Q: The target is the SnoaL-like domain-containing protein from Pseudomonadota, and the binder is a nanobody. Residues are numbered sequentially along each chain.

Target sequence: MRGLCYEKLFDNIDRKRMEDFLSFLTEDIKLSIANNPAASGKEEVRTIVGAFWQTINGLKHHIHHVIESDDYVVFESLVTYTRLDQKEVSVPCATIIKLRHELISEWRIYVDASPVFSAA

Starting nanobody sequence: QVQLQESGGGLVQPGGSLRLSCIASGRTSGTSLMGWFRQVPGKERTFVSGIYMADDSTYYVNSVKGRFTISRDRAKNTVYLQMNSLKPEDTAVYYCAAFEARGAFFYWGQGTQVTVSS

In silico complex, binder last:
Amino acid sequence: MRGLCYEKLFDNIDRKRMEDFLSFLTEDIKLSIANNPAASGKEEVRTIVGAFWQTINGLKHHIHHVIESDDYVVFESLVTYTRLDQKEVSVPCATIIKLRHELISEWRIYVDASPVFSAA
Amino acid sequence: QVQLQESGGGLVQPGGSLRLSCIASGRTSGTSLMGWFRQVPGKERTFVSGIYMADDSTYYVNSVKGRFTISRDRAKNTVYLQMNSLKPEDTAVYYCAAFEARGAFFYWGQGTQVTVSS
């Protein structure tokens, strides 16, 4: 591992610990989901992530593989969401991060979260 | 690619009512959730209410249950928030939001001010 404690990173996300999550990011972080425009900077990330976290009752990352190459780390995961109706749904997710001085400067997420908000 | 336009905000006395409207345009077929967030200056946007596009099920935060009702008019691509028994603590900018689930992304309207004051 390149010194990134990814278990702690995802534990903070899974517990919705916003300030601890943001502490892993550079001030000029770019966070994007699929083809959408990137959130730029910690305040935009806070807004987007915070809004999403409020529309679910929980989440849990199950990391299956971690692939490291140069400054990039790729996580292959299954994410289990607890919906507002208390039902659980799991979806596969690919997360690509780029590191700069042990902080995350890019965060790209590839996921289809349709089941989280569809009828059960 | 979804564009949202809010209306219906204003000044109202405690106990009064307002109805917010949000017209969605553009490519709306991928929207899985529409709803409302509100924001007080210096604080984060907080979820108020949502309606799921698949089955019209609705959700409310506890502080507005029984007072607010979310609904939609499918023919007009419009989501409504009926706000009754308004309290000063409901004062905020109200944002319409649309969640596009395949991209896991929120689209936001421009916001409409609601002020509840004597």

A: Every structure and every outcome discussed here is computed: a structure prediction model judges whether binding changes, and no laboratory measurement stands behind it.

Q: Take A to L at position 101, in CDR3. The reference, meaning the best design so far, is the starting nanobody. Is the A101L variant worse at binding the target than the reference?

A: Yes, it is predicted to be worse, so A101 stays. In the reference, A101 shares a backbone-to-backbone hydrogen bond with the target's A113 and rests against the target's S114. L101 still touches S114 and adds the target's F117, but the hydrogen bond is gone. The binder's F47 also loses its contact with the target's T55. The likely reason is size: the larger side chain gains greasy contact at the cost of a close backbone pairing.

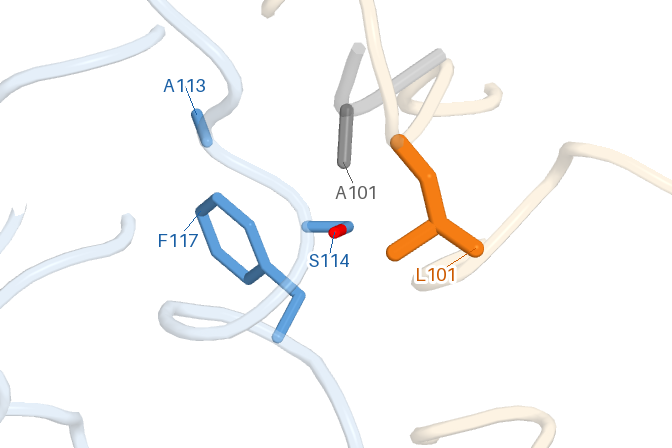
Close-up of A to L at position 101 with the target's A113, S114 and F117, the old side chain in gray, the new one in orange and the target in blue. In every panel, a dashed line is a polar contact in that particular model; a bond that most other predictions lack is treated as absent in the text.

Q: Next is D to E at position 55, in CDR2. Is binding to the target enhanced by this variant?

A: Yes, enhanced, according to the prediction, and E55 is carried forward into the reference. D55 only touches the target's A119. E55 forms a salt bridge with the target's R83, hydrogen-bonds to the backbone of A119 and also reaches S118. It does sit near the target's D85, a like charge. A plausible reason is length: both residues are acidic, but the longer one reaches a positive partner.

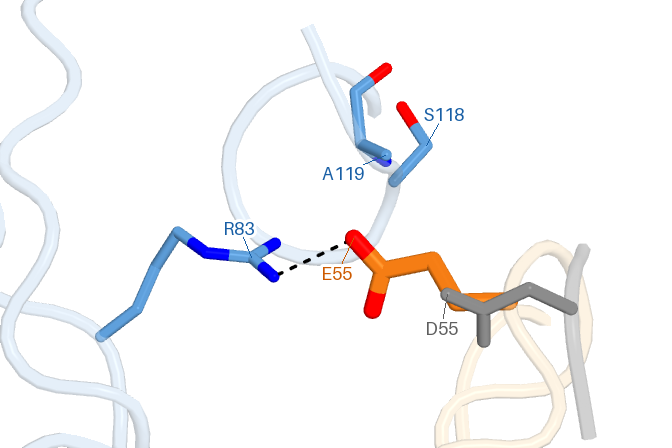
Close-up of D to E at position 55 with the target's R83, S118 and A119.

Q: Stay at that position and try E to F at position 55. Is the substitution harmful or helpful?

A: Harmful, apparently; the model ranks it below the reference, which keeps E55. F55 still lies against the target's S118 and A119, but the salt bridge with R83 and the hydrogen bond to A119's backbone both disappear. The binder's Y52 also loses its contact with R83. The aromatic ring offers plenty of surface but no charge, which probably matters beside an arginine.

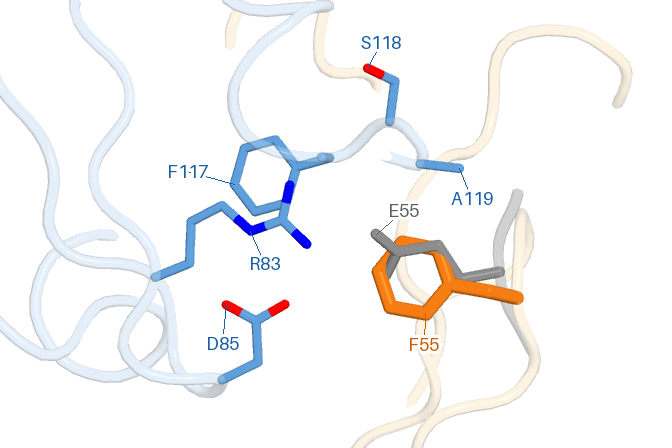
Close-up of E to F at position 55 with the target's R83, D85, F117, S118 and A119.

Q: Now Y to V at position 52, also in CDR2. True or false: this variant would outperform the reference in binding the target.

A: False; the two are predicted to tie, and Y52 is retained. Y52 touches the target's R83, L84 and F117 and hydrogen-bonds to the backbone of L84. V52 keeps only F117. Elsewhere, the binder's Y107 gains a hydrogen bond to the target's N36, while S32 and F47 each lose a contact. The new bond may offset part of the loss, but the contacts don't fully explain the tie.

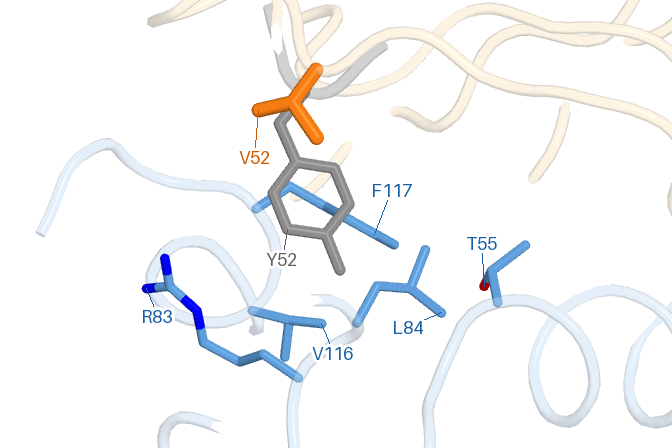
Close-up of Y to V at position 52 with the target's T55, R83, L84, V116 and F117.

Q: Consider Y to L at position 59, at the edge of CDR2. Is the Y59L variant worse at binding the target than the reference?

A: Yes, the prediction puts it lower, so Y59 remains. Y59 lies against the target's loop residues L84 and D85. L59 holds on to L84 but loses D85. The salt bridge between the binder's E44 and the target's R46 also drops out of the model. Leucine is greasy but lacks a flat aromatic ring, and that may be why it covers this loop less well.

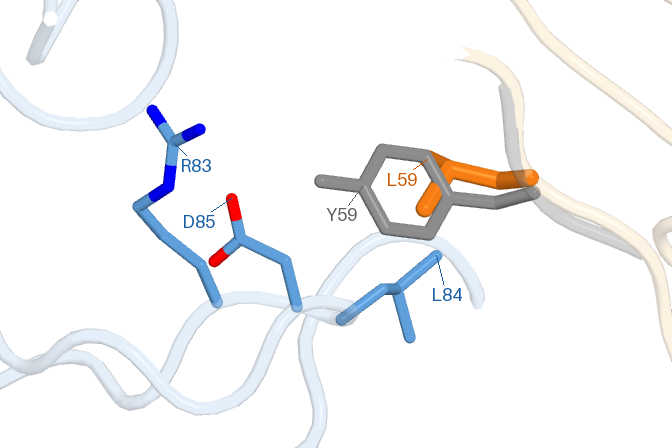
Close-up of Y to L at position 59 with the target's R83, L84 and D85.

Q: Moving to CDR3, the substitution is F to M at position 105. Is binding to the target enhanced by it?

A: Yes, enhanced, in the model's estimate, and M105 joins E55 in the reference. The direct contact hardly changes: F105 and M105 both rest against the target's N36. The differences lie nearby. The binder's R102 now forms a salt bridge with the target's D112, and Y52 gains a hydrogen bond to the backbone of T55, though F106 loses its contact with T55. The gain may therefore come from the neighbors, with the flexible methionine letting the loop settle differently.

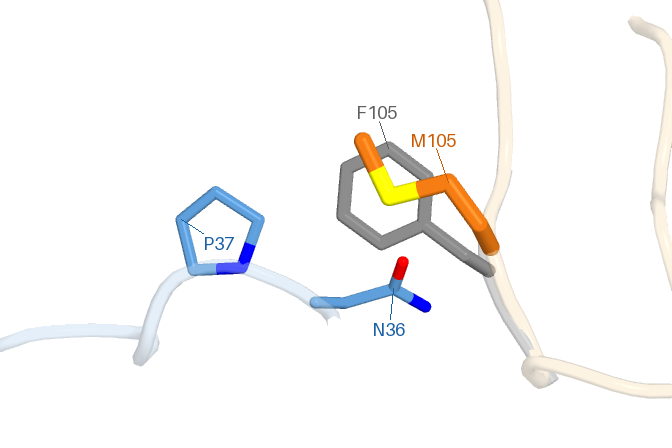
Close-up of F to M at position 105 with the target's N36 and P37.

Q: The neighboring substitution is A to M at position 104, again in CDR3. Harmful or helpful?

A: Helpful, apparently; the variant is predicted to bind better, and M104 is carried forward with E55 and M105. A104 touches only the target's I33. M104 keeps that contact and adds the target's F52. Both partners are hydrophobic, so a longer, greasy side chain plausibly fills space that alanine leaves open.

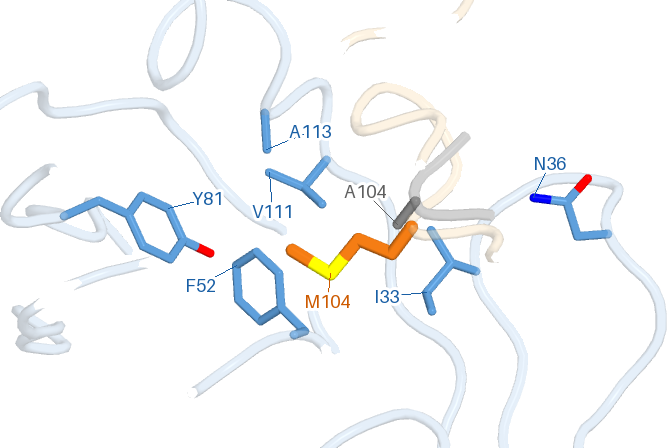
Close-up of A to M at position 104 with the target's I33, N36, F52, Y81, V111 and A113.

Q: Back in CDR2, try E to L at position 55. True or false: the variant would outperform the reference in binding the target.

A: False, it would underperform, by the model's reckoning, so E55 stays. L55 still touches the target's S118, but it has neither the salt bridge with R83 nor the hydrogen bond to A119's backbone. M104 picks up a contact with the target's V111, which evidently doesn't compensate. As with F55, a hydrophobic side chain cannot replace the lost charge.

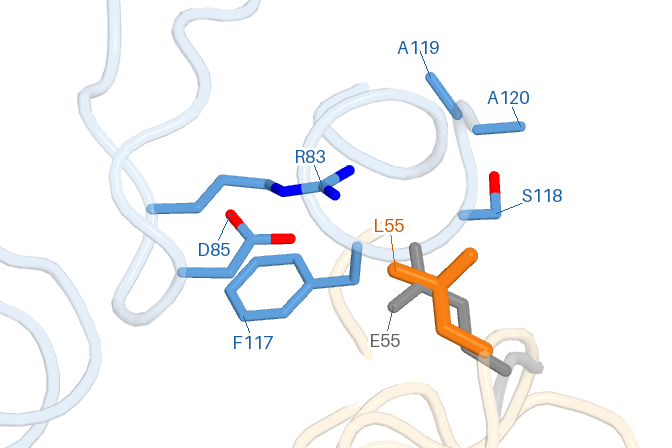
Close-up of E to L at position 55 with the target's R83, D85, F117, S118, A119 and A120.

Q: In CDR1, the edit is S to R at position 32. Is this variant worse at binding the target than the reference?

A: Yes, worse, as predicted, and S32 is kept. Both S32 and R32 touch the target's F117, so the direct contact is no guide. Around it, Y52 loses its hydrogen bond to T55's backbone, and A54 and E55 let go of S118, while F47, E55 and M104 each gain a contact. One possible reason is that a positive charge finds no acidic partner here.

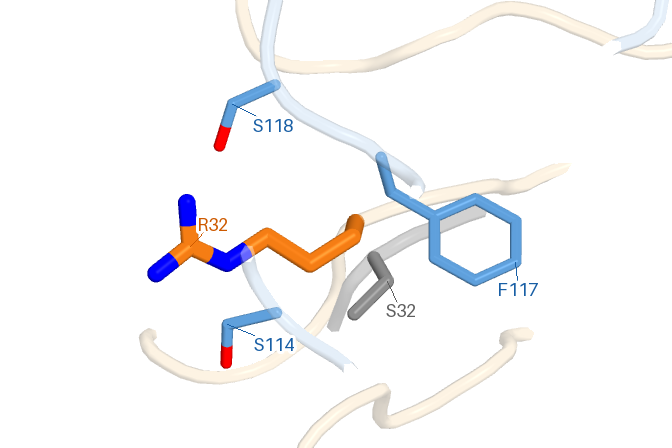
Close-up of S to R at position 32 with the target's S114, F117 and S118.

Q: Next comes A to Q at position 54, in CDR2. Is binding to the target enhanced by this variant?

A: No, it is essentially unaltered in the prediction, and A54 remains. Alanine and glutamine both rest against the target's S118. The longer, polar side chain makes no hydrogen bond in the model, which fits the lack of benefit. M104 also gains a contact with the target's V111, without visible effect on the ranking.

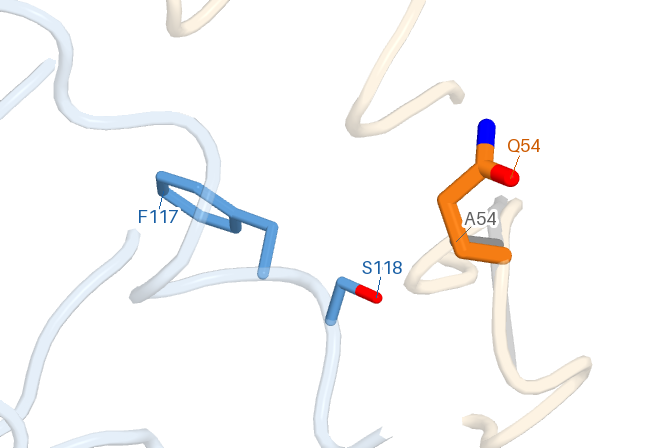
Close-up of A to Q at position 54 with the target's F117 and S118.

Q: Return to position 52, this time with Y to R. Is the substitution harmful or helpful?

A: Harmful, apparently, and by a large margin in the prediction; Y52 stays. In the current reference, Y52 hydrogen-bonds to the backbones of T55 and L84 and touches R83, L84 and F117. R52 keeps only F117 and places its positive charge close to the target's R83. V52 also gave up most of the tyrosine's contacts yet tied in its own comparison, so repulsion between like charges is the likelier culprit here.

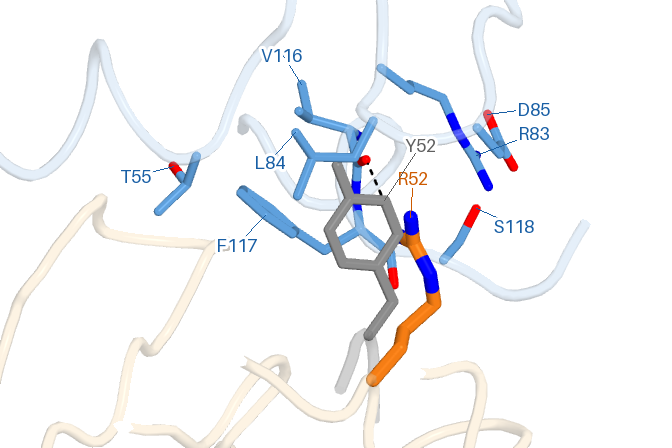
Close-up of Y to R at position 52 with the target's T55, R83, L84, D85, V116, F117 and S118.

Q: Now Y to F at position 59, in CDR2. True or false: this variant would outperform the reference in binding the target.

A: False; the two would tie, the model suggests, and Y59 is kept. F59 touches the same target residues as Y59, namely L84 and D85. The only difference between the side chains is the hydroxyl group, which seems dispensable. Since L59 loses D85 and ranks lower, the aromatic ring appears to be the useful part.

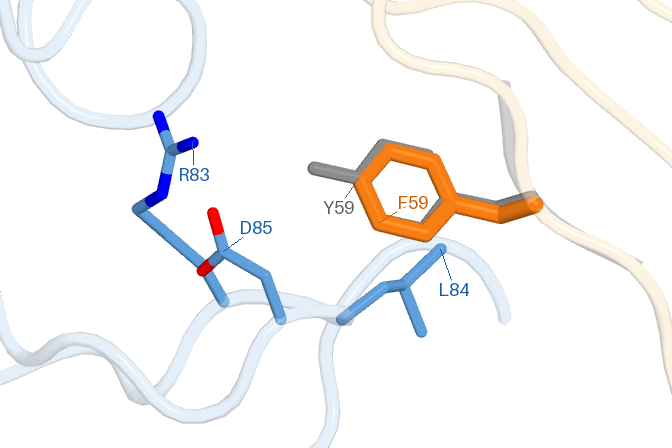
Close-up of Y to F at position 59 with the target's R83, L84 and D85.

Q: Back to CDR1 for S to K at position 32. Is the S32K variant worse at binding the target than the reference?

A: Yes, it is predicted to be worse, so S32 stays. K32 touches F117 just as S32 does. Y52 again loses its hydrogen bond to T55's backbone, and A54 and E55 again lose S118, although E44 gains a hydrogen bond to the target's T47. Lysine and arginine share a positive charge, so that remains a reasonable suspect.

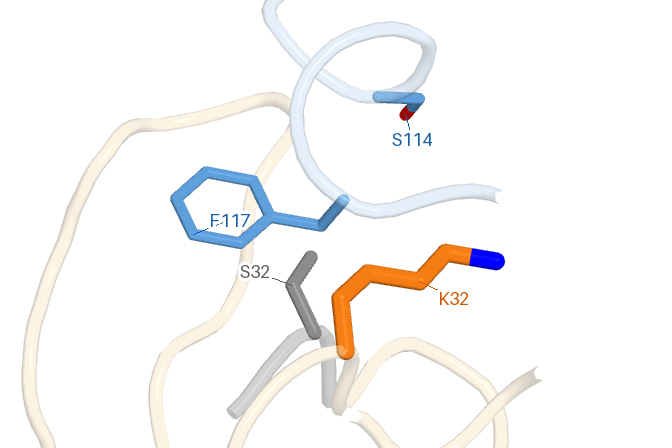
Close-up of S to K at position 32 with the target's S114 and F117.

Q: And S to I at position 32? Is binding to the target enhanced by that variant?

A: No, it is essentially unaltered, as far as the model can tell, and S32 remains. I32 leaves F117 and only grazes the target's Y81 and R83. L33 and Y52 also lose F117, while E55 gains a salt bridge with the target's K87. An uncharged side chain is tolerated where R and K are not, which fits the suspicion about positive charge.

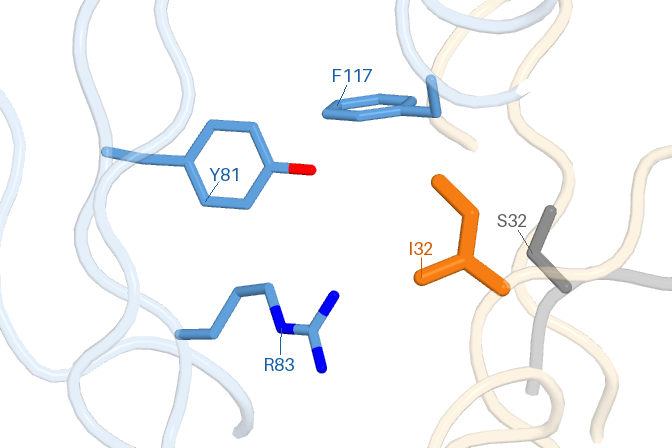
Close-up of S to I at position 32 with the target's Y81, R83 and F117.

Q: One more substitution at position 55 is E to S. Is it harmful or helpful?

A: Harmful, apparently; the predicted ranking falls, and E55 is retained. S55 touches A119 but loses the salt bridge with R83 and the hydrogen bond to A119's backbone. Y52 loses its own hydrogen bonds to T55 and L84 as well. Serine is polar but short and uncharged, so polarity alone seems insufficient.

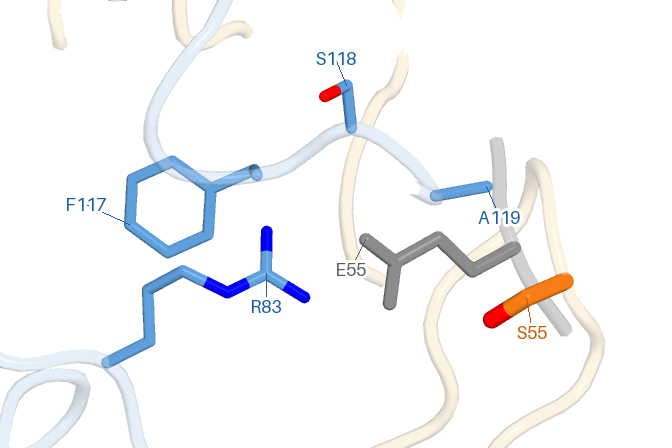
Close-up of E to S at position 55 with the target's R83, F117, S118 and A119.

Q: In CDR3, consider F to S at position 99. True or false: the variant would outperform the reference in binding the target.

A: False, the two are expected to tie, and F99 stays. F99 rests against the target's F52 and F117; S99 keeps only F117. F37 and F47 each gain a contact with T55, which may help to compensate, but Y52 loses its hydrogen bond there. The contacts don't settle why losing a large aromatic side chain costs so little.

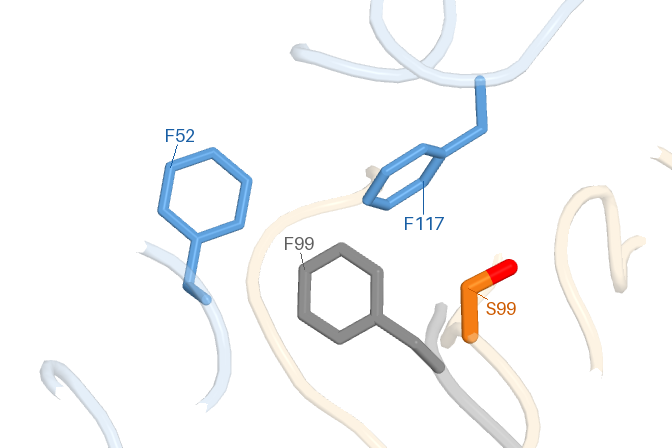
Close-up of F to S at position 99 with the target's F52 and F117.

Q: Which design is best overall?

A: It is the reference carrying E55, M104 and M105, predicted to bind far better than the starting nanobody, with a confidently modelled interface.

Final nanobody sequence: QVQLQESGGGLVQPGGSLRLSCIASGRTSGTSLMGWFRQVPGKERTFVSGIYMAEDSTYYVNSVKGRFTISRDRAKNTVYLQMNSLKPEDTAVYYCAAFEARGMMFYWGQGTQVTVSS

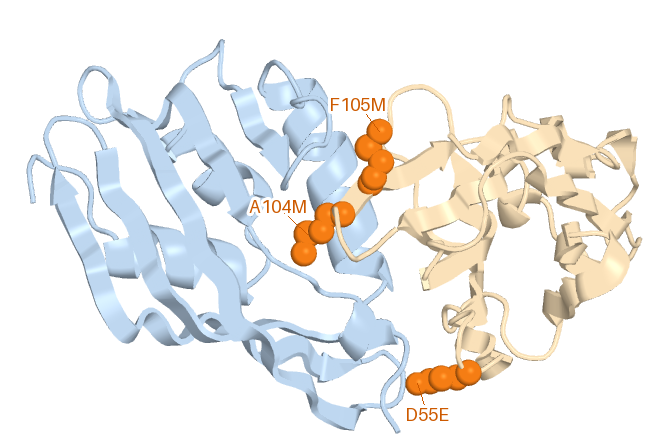
The whole complex, with the target in pale blue, the binder in pale orange and the side chains that differ from the start as orange spheres.

Q: What, then, does this target want from a binder?

A: The predictions favor a glutamate at position 55, long enough to pair with R83 and reach A119's backbone. Aspartate, phenylalanine, leucine and serine all rank lower there. Position 59 favors an aromatic ring against L84 and D85, with or without a hydroxyl.

In CDR3, position 104 favors a long hydrophobic side chain against I33 and F52. Methionine also does better than phenylalanine at 105, though perhaps through R102 and its salt bridge with D112. Position 101 favors a small residue over leucine, keeping the loop close to A113 and S114.

The main thing to avoid is added positive charge near R83: arginine at 52 is strongly disfavored, and arginine or lysine at 32 also ranks lower. Otherwise, positions 32, 52, 54 and 99 each tolerate at least one quite different side chain. The framework contacts of F37, E44, R45, F47 and W108 with the helix around R46 to T55 recur in the model, but no substitution tests them, so their importance remains open.